Client: The surface my nanobody covers on this class E sortase from Actinomycetota is mixed. A loop near the start of the chain offers a proline and some glutamates, neighbouring strands offer valines and arginines, and a short helix adds an aspartate and a serine. What should I keep in mind before we discuss changes?

Consultant: Everything here, structures and outcomes alike, is a model's computed prediction: plausible, but not confirmed by any measurement. Whether any of these designs really binds is unknown.

Client: Both chains are numbered sequentially from their first residue, with no antibody numbering scheme.
Target sequence: MRARAEAGEPLGRVRMPTIGVSTVFVEGTDTDSLRSGPGHYPGTPLPGARGTVAIAGHRTTYGAPFRKLDRLRRGHRVQVETSYGRFTYTVERIQIVAPTALWVTRRVGHDRLVLTACHPLYSAAQRIVVFARLTGSKPR
Starting binder: EVQLVESGGGLVQAGGSLRLSCVASGITLDGHHTAWYRQPPGNERDWVATIYRDRTKYADSVKGRFTVSRDNAKNTLYLQMNSLEPEDTATYYCWDFQSMIWGQGTLVTVSS

Modelled complex:
Amino acid sequence: MRARAEAGEPLGRVRMPTIGVSTVFVEGTDTDSLRSGPGHYPGTPLPGARGTVAIAGHRTTYGAPFRKLDRLRRGHRVQVETSYGRFTYTVERIQIVAPTALWVTRRVGHDRLVLTACHPLYSAAQRIVVFARLTGSKPR
Amino acid sequence: EVQLVESGGGLVQAGGSLRLSCVASGITLDGHHTAWYRQPPGNERDWVATIYRDRTKYADSVKGRFTVSRDNAKNTLYLQMNSLEPEDTATYYCWDFQSMIWGQGTLVTVSS
Repeated sequence: MRARAEAGEPLGRVRMPTIGVSTVFVEGTDTDSLRSGPGHYPGTPLPGARGTVAIAGHRTTYGAPFRKLDRLRRGHRVQVETSYGRFTYTVERIQIVAPTALWVTRRVGHDRLVLTACHPLYSAAQRIVVFARLTGSKPR
Repeated sequence: EVQLVESGGGLVQAGGSLRLSCVASGITLDGHHTAWYRQPPGNERDWVATIYRDRTKYADSVKGRFTVSRDNAKNTLYLQMNSLEPEDTATYYCWDFQSMIWGQGTLVTVSS
């Protein structure tokens, strides 16, 4: 499994059936990368690896891939499909935080995915953060 | 069945050019994120270039030398490789992010 990806490199597809999301995500959370779709935080592990994986997405611009992120609830699934595996994460909680809340990407005692976006709609005053635990892994 | 078939690889001297093709069947590539990857001998598969609609992106190691394009009428992805270097030696694969399918690969060998 690769430890790093190049900025802008497409990494796979993220799917959230409950809110109708199925889109390609890329490496990087800079402005240019996020115009192409959700972006993986470069300082976090790649999907499927141990630790906390983080992906950001726009809510109102550039296709708004995470517009409906606030409709996720505990038990909903987030599926990440890559060239090296398929990973299922199950939502545990949703939280509104300050934009500077760096703790959301810290390692915890389990493998997880964190999804982030601006909150509320049309505002960057806060972030909505979805925490999902790794519950399925099928290597390719 | 969905299939991607790469072709156009071969032996070429440094400084030379090759054009790779990837013909898709069972799916229509129009509107898909599609990409070229390469696997140098003994190494992991590395991203080379992506095309999505009218947007292209390239790995730093190939910018200015390689051009990805797509012909929707022929359902074919292309990679034009110019100013080839020995470090470009690899098996080149096309990849479709919608179907999550690899082609079989085409070998490019660049001699010094």

Client: The first step takes R to I at position 55 and A to Y at position 59, both in CDR2. In the starting binder, R55 only grazes the target's R35 and S36, and A59 lies lightly against the target's E6. Is the pair favourable for binding the target?

Consultant: No, it is predicted to be unfavourable, by a plain margin, so the starting binder remains the current lead. The model settles on no reliable placement for I55 or Y59. The old contacts are slight, so they don't explain the loss.

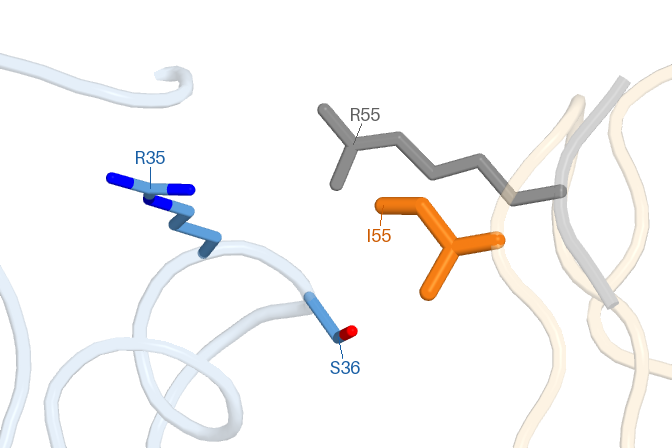
R to I at position 55, with the old binder side chain in gray, the new one in orange and the target's R35 and S36 in blue. Only one of the repeated predictions is pictured each time, with dashes for its possible hydrogen bonds; only those that persist from model to model count as bonds in the text.

Client: Next, H to K at position 33 in CDR1, with T to N at position 50 in CDR2. H33 rests against the target's V24, and T50 against the target's P10. How would you categorise this pair: affinity-enhancing, affinity-reducing or affinity-neutral?

Consultant: Affinity-reducing, according to the prediction, and plainly so. The current lead stays as it is. Neither new side chain gets a dependable position, so any new contacts are unknown. One likely reason is that lysine brings a positive charge to a spot where histidine met the nonpolar V24, though the pair can't be separated.

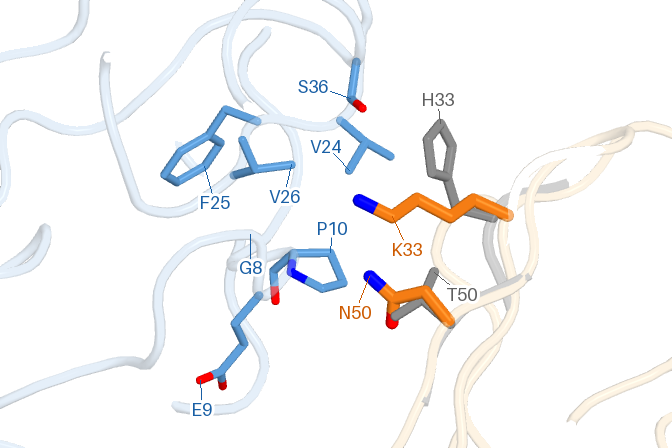
H to K at position 33 and T to N at position 50, laid onto the earlier design's pose, near the target's P10, V24, V26 and S36.

Client: Now CDR3: W to N at position 95 and M to S at position 100. W95 covers the target's S83. M100 sits against the target's E81 and T82, and its backbone hydrogen-bonds to the target's R140. Does this step weaken the interaction between binder and target?

Consultant: Yes, the modelled interaction is plainly weaker, and the current lead is kept. The model gives no trustworthy contacts for N95 or S100. Both replacements are smaller and more polar, so a loss of packing surface is the likely reason, with the shares of the two changes unknown.

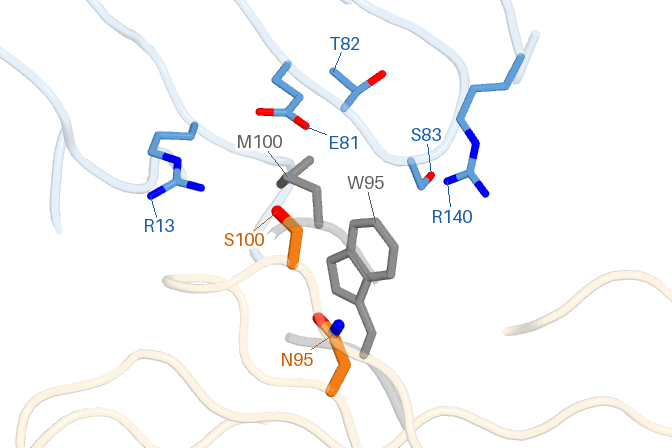
W to N at position 95 and M to S at position 100, near the target's E81, T82, S83 and R140.

Client: Position 55 again, this time R to Y, together with Q to Y at position 98 in CDR3. R55 still only grazes the target's R35 and S36, and Q98 has a similarly light contact with the target's R13. Would you classify the variant as affinity-enhancing, affinity-reducing or neutral?

Consultant: Neutral, as predicted: it comes out about level with the current lead, which is therefore not replaced. Y55 now lies firmly against the target's S36, and Y98 against the target's R13. Those fuller contacts would suggest a gain, so the contacts alone don't explain why none is predicted.

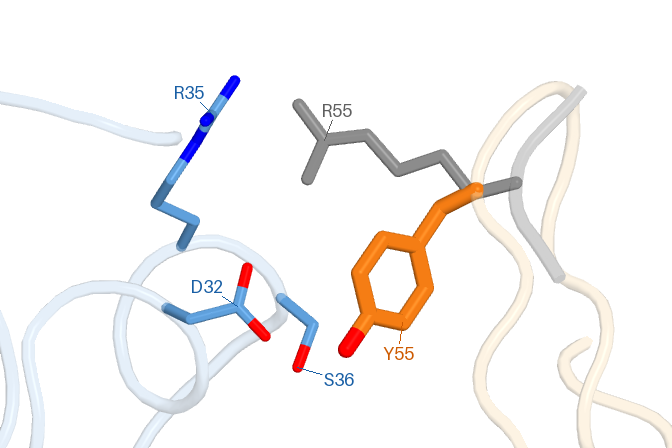
R to Y at position 55, near the target's D32, R35 and S36.

Client: What about H to S at position 33 with K to T at position 57, in CDR2? H33 rests on the target's V24, while K57 forms a salt bridge with the target's D32. How is binding affected?

Consultant: Negatively, in the prediction, and by a plain margin. The current lead stands. S33 and T57 both lack a reliable modelled position. Serine probably offers V24 less surface than histidine does. Threonine also has no charge to pair with D32, but this step can't show whether that matters.

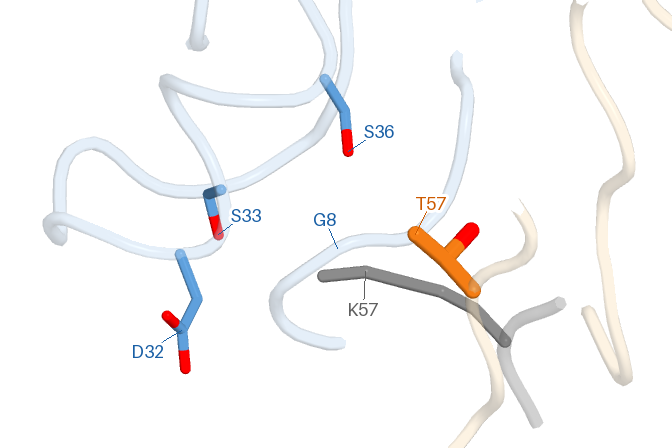
K to T at position 57, near the target's G8, D32, S33 and S36.

Client: Back in CDR3, consider F to W at position 97 and M to Q at position 100. F97 sits against the target's P10 and G12. M100 covers the target's E81 and T82 and makes its backbone hydrogen bond to the target's R140. Is this likely to strengthen binding?

Consultant: No, it probably weakens it, and the predicted drop is large. The current lead is unchanged. The model can't place W97 or Q100 with confidence. Tryptophan is bulkier than phenylalanine and may be hard to fit beside P10 and G12, but glutamine's part in the loss is unresolved.

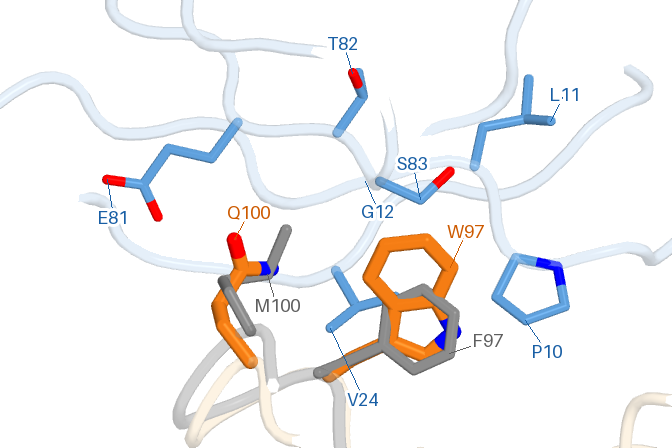
F to W at position 97 and M to Q at position 100, near the target's P10, G12, E81 and T82.

Client: Then H to W at position 33, with T to E at position 56 in CDR2. H33 touches the target's V24, and T56 has no steady contact with the target. Is this a favourable pair of changes?

Consultant: Yes, favourable: the model predicts a plain improvement, so W33 and E56 both carry forward in the new current lead. W33 reaches the target's P10, V24, V26 and S36, while E56 still touches nothing steadily. The likely reason is tryptophan's large, mostly nonpolar surface against the proline and valines, although E56 was not tested separately.

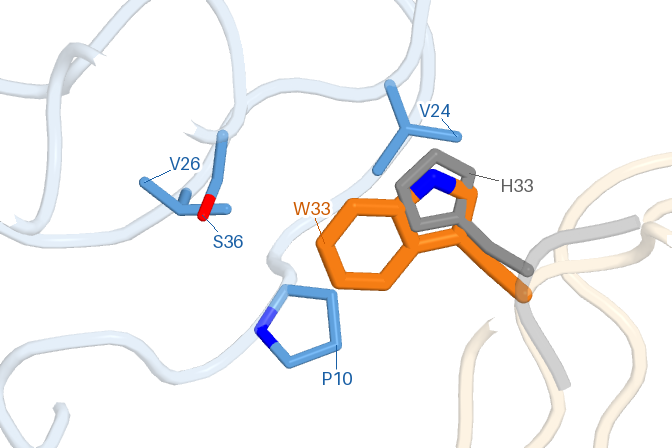
H to W at position 33, near the target's P10, V24, V26 and S36.

Client: Starting from that lead, take W to Y at position 33 and T to L at position 50. W33 covers the target's P10, V24, V26 and S36, and T50 rests on P10 as well. Which category fits: affinity-enhancing, affinity-reducing or affinity-neutral?

Consultant: Affinity-reducing, with a large predicted loss. The current lead keeps W33 and T50. Y33 and L50 have no settled placement in the model. Tyrosine is smaller and more polar than tryptophan, which probably suits the valines less well, but leucine's bulk at position 50 could contribute too.

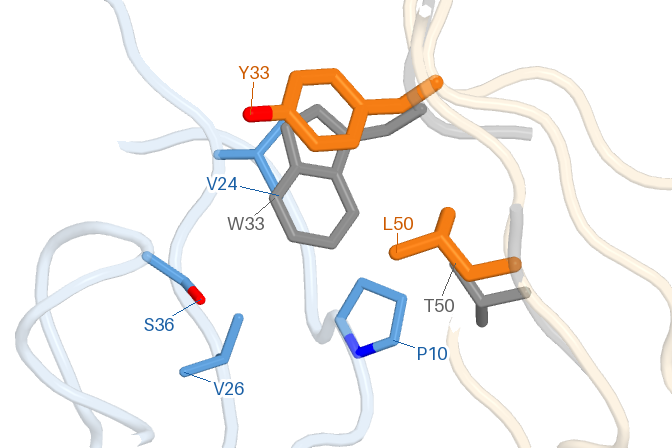
W to Y at position 33 and T to L at position 50, near the target's P10, V24, V26 and S36.

Client: Position 97 again, now F to L, with S to A at position 99, also in CDR3. F97 lies against the target's P10, L11 and G12, and S99 has no steady contact. Does this weaken the interaction?

Consultant: No, the predicted interaction tightens, and by a large margin. L97 and A99 join the current lead. L97 sits on the target's P10, G12 and V24, and its backbone hydrogen-bonds to the target's R13. Elsewhere, the binder's Y37 gains a hydrogen bond to the target's E9 and W95 reaches T82, while M100 gives up T82. A smaller nonpolar side chain probably suits this spot better, though A99, still without a steady contact, can't be ruled out as a contributor.

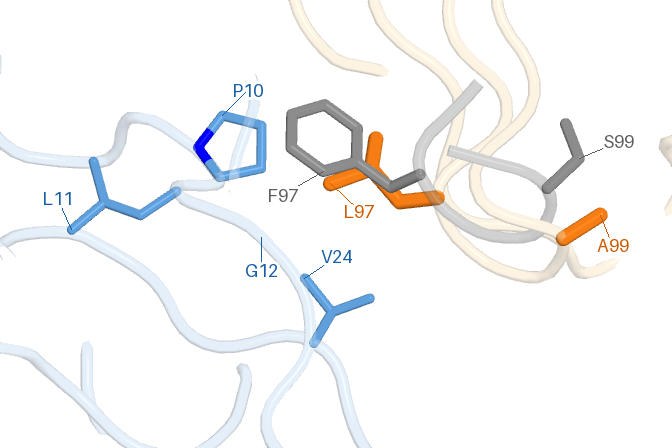
F to L at position 97 and S to A at position 99, near the target's P10, L11, G12 and V24.

Client: With that lead, how about R to L at position 55 and L to D at position 97? R55 now has a salt bridge with the target's D32 and a hydrogen bond to the target's S36. L97 packs against P10, G12 and V24, with its backbone bonded to R13. Is the variant affinity-enhancing, affinity-reducing or neutral?

Consultant: Affinity-reducing, and the predicted loss is large. The current lead holds. Neither L55 nor D97 has a position the model trusts. A charged aspartate is a poor match for P10 and V24, and leucine can't pair with D32. Either could be responsible.

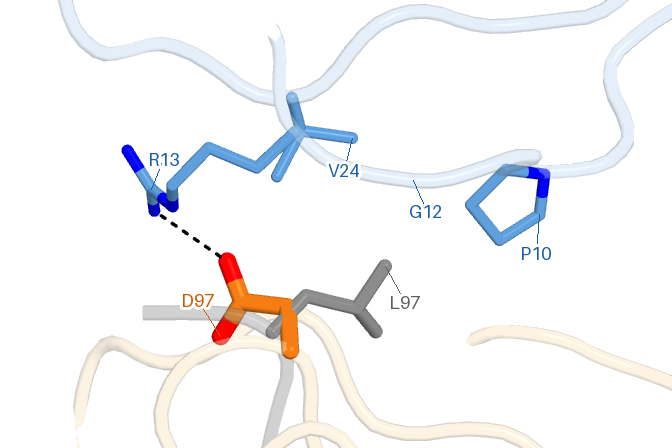
L to D at position 97, near the target's P10, G12, R13 and V24.

Client: Now W to F at position 33 and T to I at position 50. W33 spans the target's P10, V24, V26 and S36, and T50 rests on P10. How is binding affected?

Consultant: Negatively, with a large predicted drop, so the current lead keeps both old residues. F33 holds on to the target's V24 and S36 but loses P10 and V26. I50 still sits against P10. Phenylalanine's smaller surface is the likeliest reason visible in the contacts, though isoleucine may also cost something.

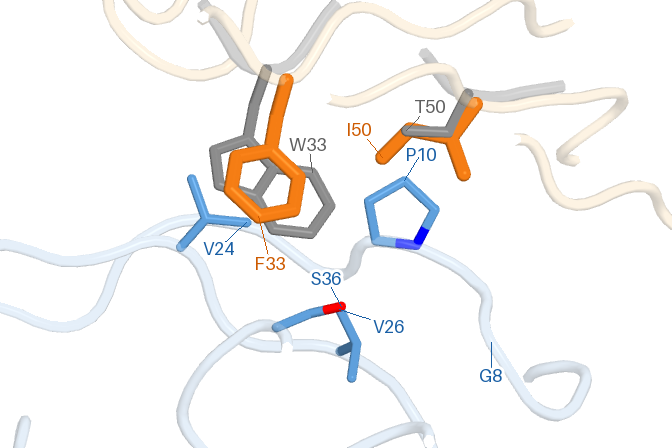
W to F at position 33 and T to I at position 50, near the target's P10, V24, V26 and S36.

Client: Suppose L goes to F at position 97, with Q to K at position 98. L97 touches the target's P10, G12 and V24 and bonds to R13 through its backbone, while Q98 hydrogen-bonds to R13. Is this likely to strengthen binding?

Consultant: No, it probably weakens it, by a plain predicted margin. The current lead is retained. F97 reproduces all of L97's contacts, but K98 only brushes the target's R13, and the binder's Y37 loses its hydrogen bonds to E9 and to the backbone of P10. Lysine and R13 are both positively charged, so repulsion is a plausible cause, with F97's share unclear.

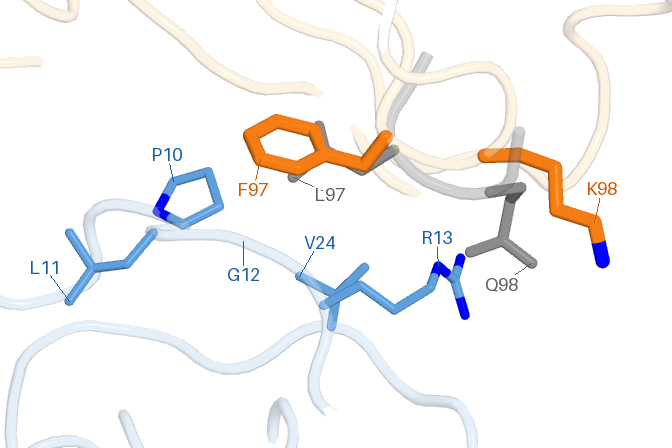
L to F at position 97 and Q to K at position 98, near the target's P10, G12, R13 and V24.

Client: One more pairing at the same two sites: W to Y at position 33 and T to Y at position 50. The old residues are those of the lead, with W33 over the target's P10, V24, V26 and S36, and T50 on P10. Is it favourable?

Consultant: No, it is unfavourable, and the model predicts a large loss. W33 and T50 remain in the current lead. The new tyrosines have no dependable contacts. Y33 again offers less nonpolar surface than tryptophan, and Y50 puts a much larger side chain beside P10. The prediction doesn't divide the blame.

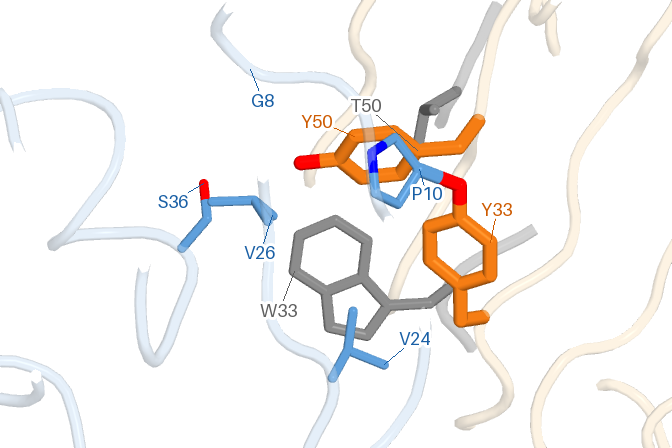
W to Y and T to Y at positions 33 and 50, near the target's G8, P10, V24, V26 and S36.

Client: Next, K to S at position 57 and Q to G at position 98. K57 has its salt bridge with the target's D32, and Q98 its hydrogen bond to the target's R13. How would you categorise the pair?

Consultant: Affinity-neutral: the prediction puts it about level with the current lead, which stays. S57 has only a faint contact with the target's G8, and G98 a faint one with R13. Two polar interactions disappear without a predicted penalty, which the contacts don't explain. The lead's R55 also pairs with D32, which may soften the loss of K57.

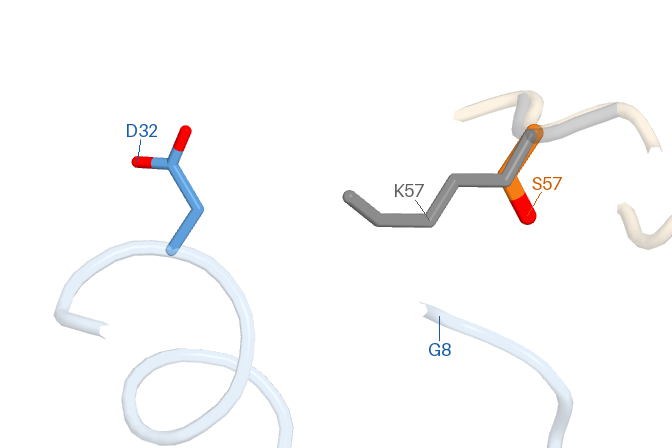
K to S at position 57, near the target's G8 and D32.

Client: Try R to Y at position 55 again, now with W to F at position 95. R55 pairs with the target's D32 and hydrogen-bonds to S36, and W95 covers the target's T82 and S83. Does this weaken the interaction?

Consultant: Yes, the interaction is predicted to be plainly weaker, and the current lead is unchanged. Y55 packs against the target's S36 but has no charge for D32. F95 keeps S83 and loses T82. M100 picks up G12 and T82, yet L97 loses G12 and its backbone bond to R13. Phenylalanine's smaller surface is one plausible reason, and the missing salt bridge is another.

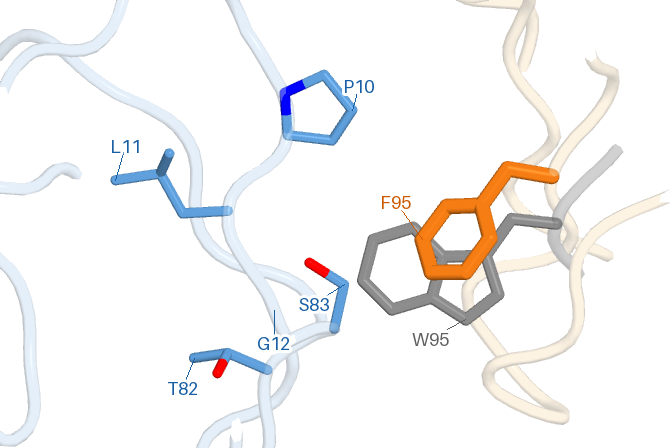
W to F at position 95, near the target's P10, L11, G12, T82 and S83.

Client: Consider T to S at position 50 with Y to H at position 52, both in CDR2. T50 rests on the target's P10, and Y52 has no steady contact. Is that affinity-enhancing, affinity-reducing or neutral?

Consultant: Affinity-enhancing, with a plain predicted gain. S50 and H52 enter the current lead. S50 still sits against P10, and H52 still has no steady contact, so the contacts don't explain the improvement. They don't show which change matters, either.

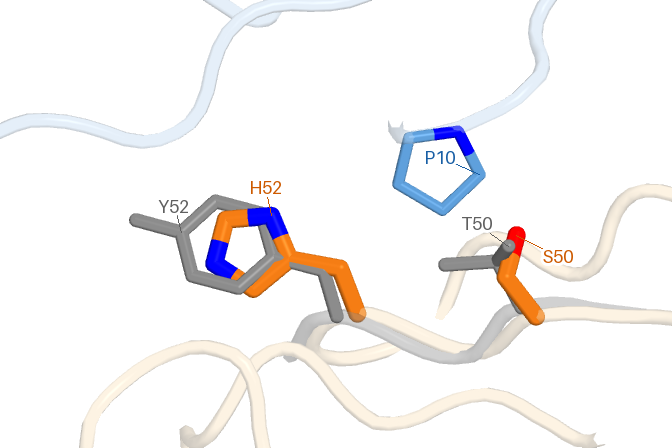
T to S at position 50 and Y to H at position 52, near the target's P10.

Client: And R to P at position 55 with M to W at position 100? R55 forms a salt bridge with the target's D32 while lying near the like-charged R35. M100 packs on the target's R13 and E81. How is binding affected?

Consultant: Negatively, and the predicted loss is large, so the current lead keeps R55 and M100. W100 covers more of the target, touching G12, R13, E81 and T82. But P55 has no steady contact, the binder's K57 loses its salt bridge with D32, W95 loses T82 and L97 loses G12. The loss of charge pairing with D32 is a likely contributor, though W100 may disturb its neighbours too.

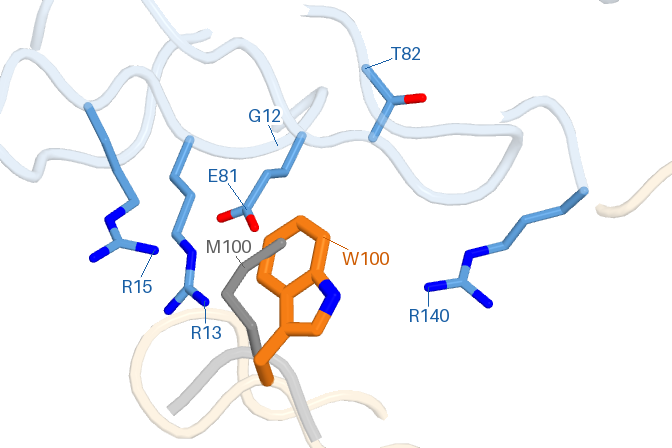
M to W at position 100, near the target's G12, R13, E81, T82 and R140.

Client: Which design is best overall, then?

Consultant: The current lead, which is predicted to be far better than the starting binder. It carries W33, S50, H52, E56, L97 and A99.
Best design: EVQLVESGGGLVQAGGSLRLSCVASGITLDGHWTAWYRQPPGNERDWVASIHRDREKYADSVKGRFTVSRDNAKNTLYLQMNSLEPEDTATYYCWDLQAMIWGQGTLVTVSS

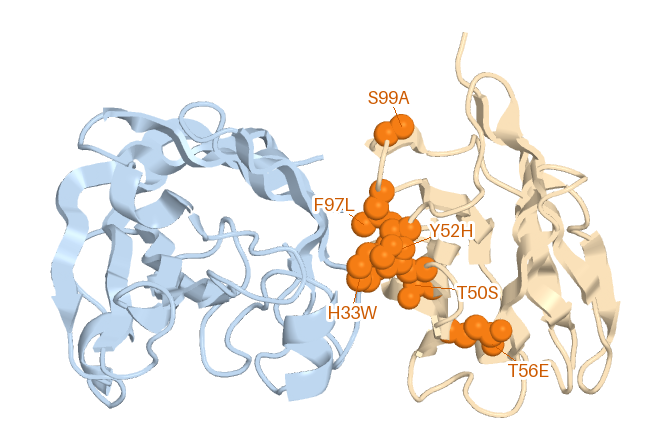
The whole complex, with the target in pale blue, the binder in pale orange and the side chains that differ from the start as orange spheres.

Client: What does this target want from a binder?

Consultant: The predictions favor a large aromatic at position 33, where tryptophan covers the target's P10, V24, V26 and S36. Lysine, serine, tyrosine and phenylalanine all do worse there, though always alongside another change. At position 97 they favor a mid-sized nonpolar side chain. Leucine fares best, while phenylalanine, tryptophan and aspartate sit in weaker designs.

Position 50, beside P10, seems to want something small, such as serine. Leucine, isoleucine and tyrosine fare badly there, but only in company with the loss of W33. Keeping W95 and M100 also looks wise, since every replacement tried comes out worse, again in pairs.

Near the target's D32, a positive charge at position 55 is the safer choice. Isoleucine, leucine and proline appear only in weaker designs, while tyrosine is neutral once and worse once. K57 looks less critical, because serine there is tolerated in one pairing. Position 98 accepts tyrosine or glycine, but lysine beside the target's R13 is a risk.

The things to avoid are charge against P10 and V24, extra positive charge near R13, and trading broad nonpolar surface for small polar groups at positions 95 and 100. More contact alone is no guarantee, as W100 shows.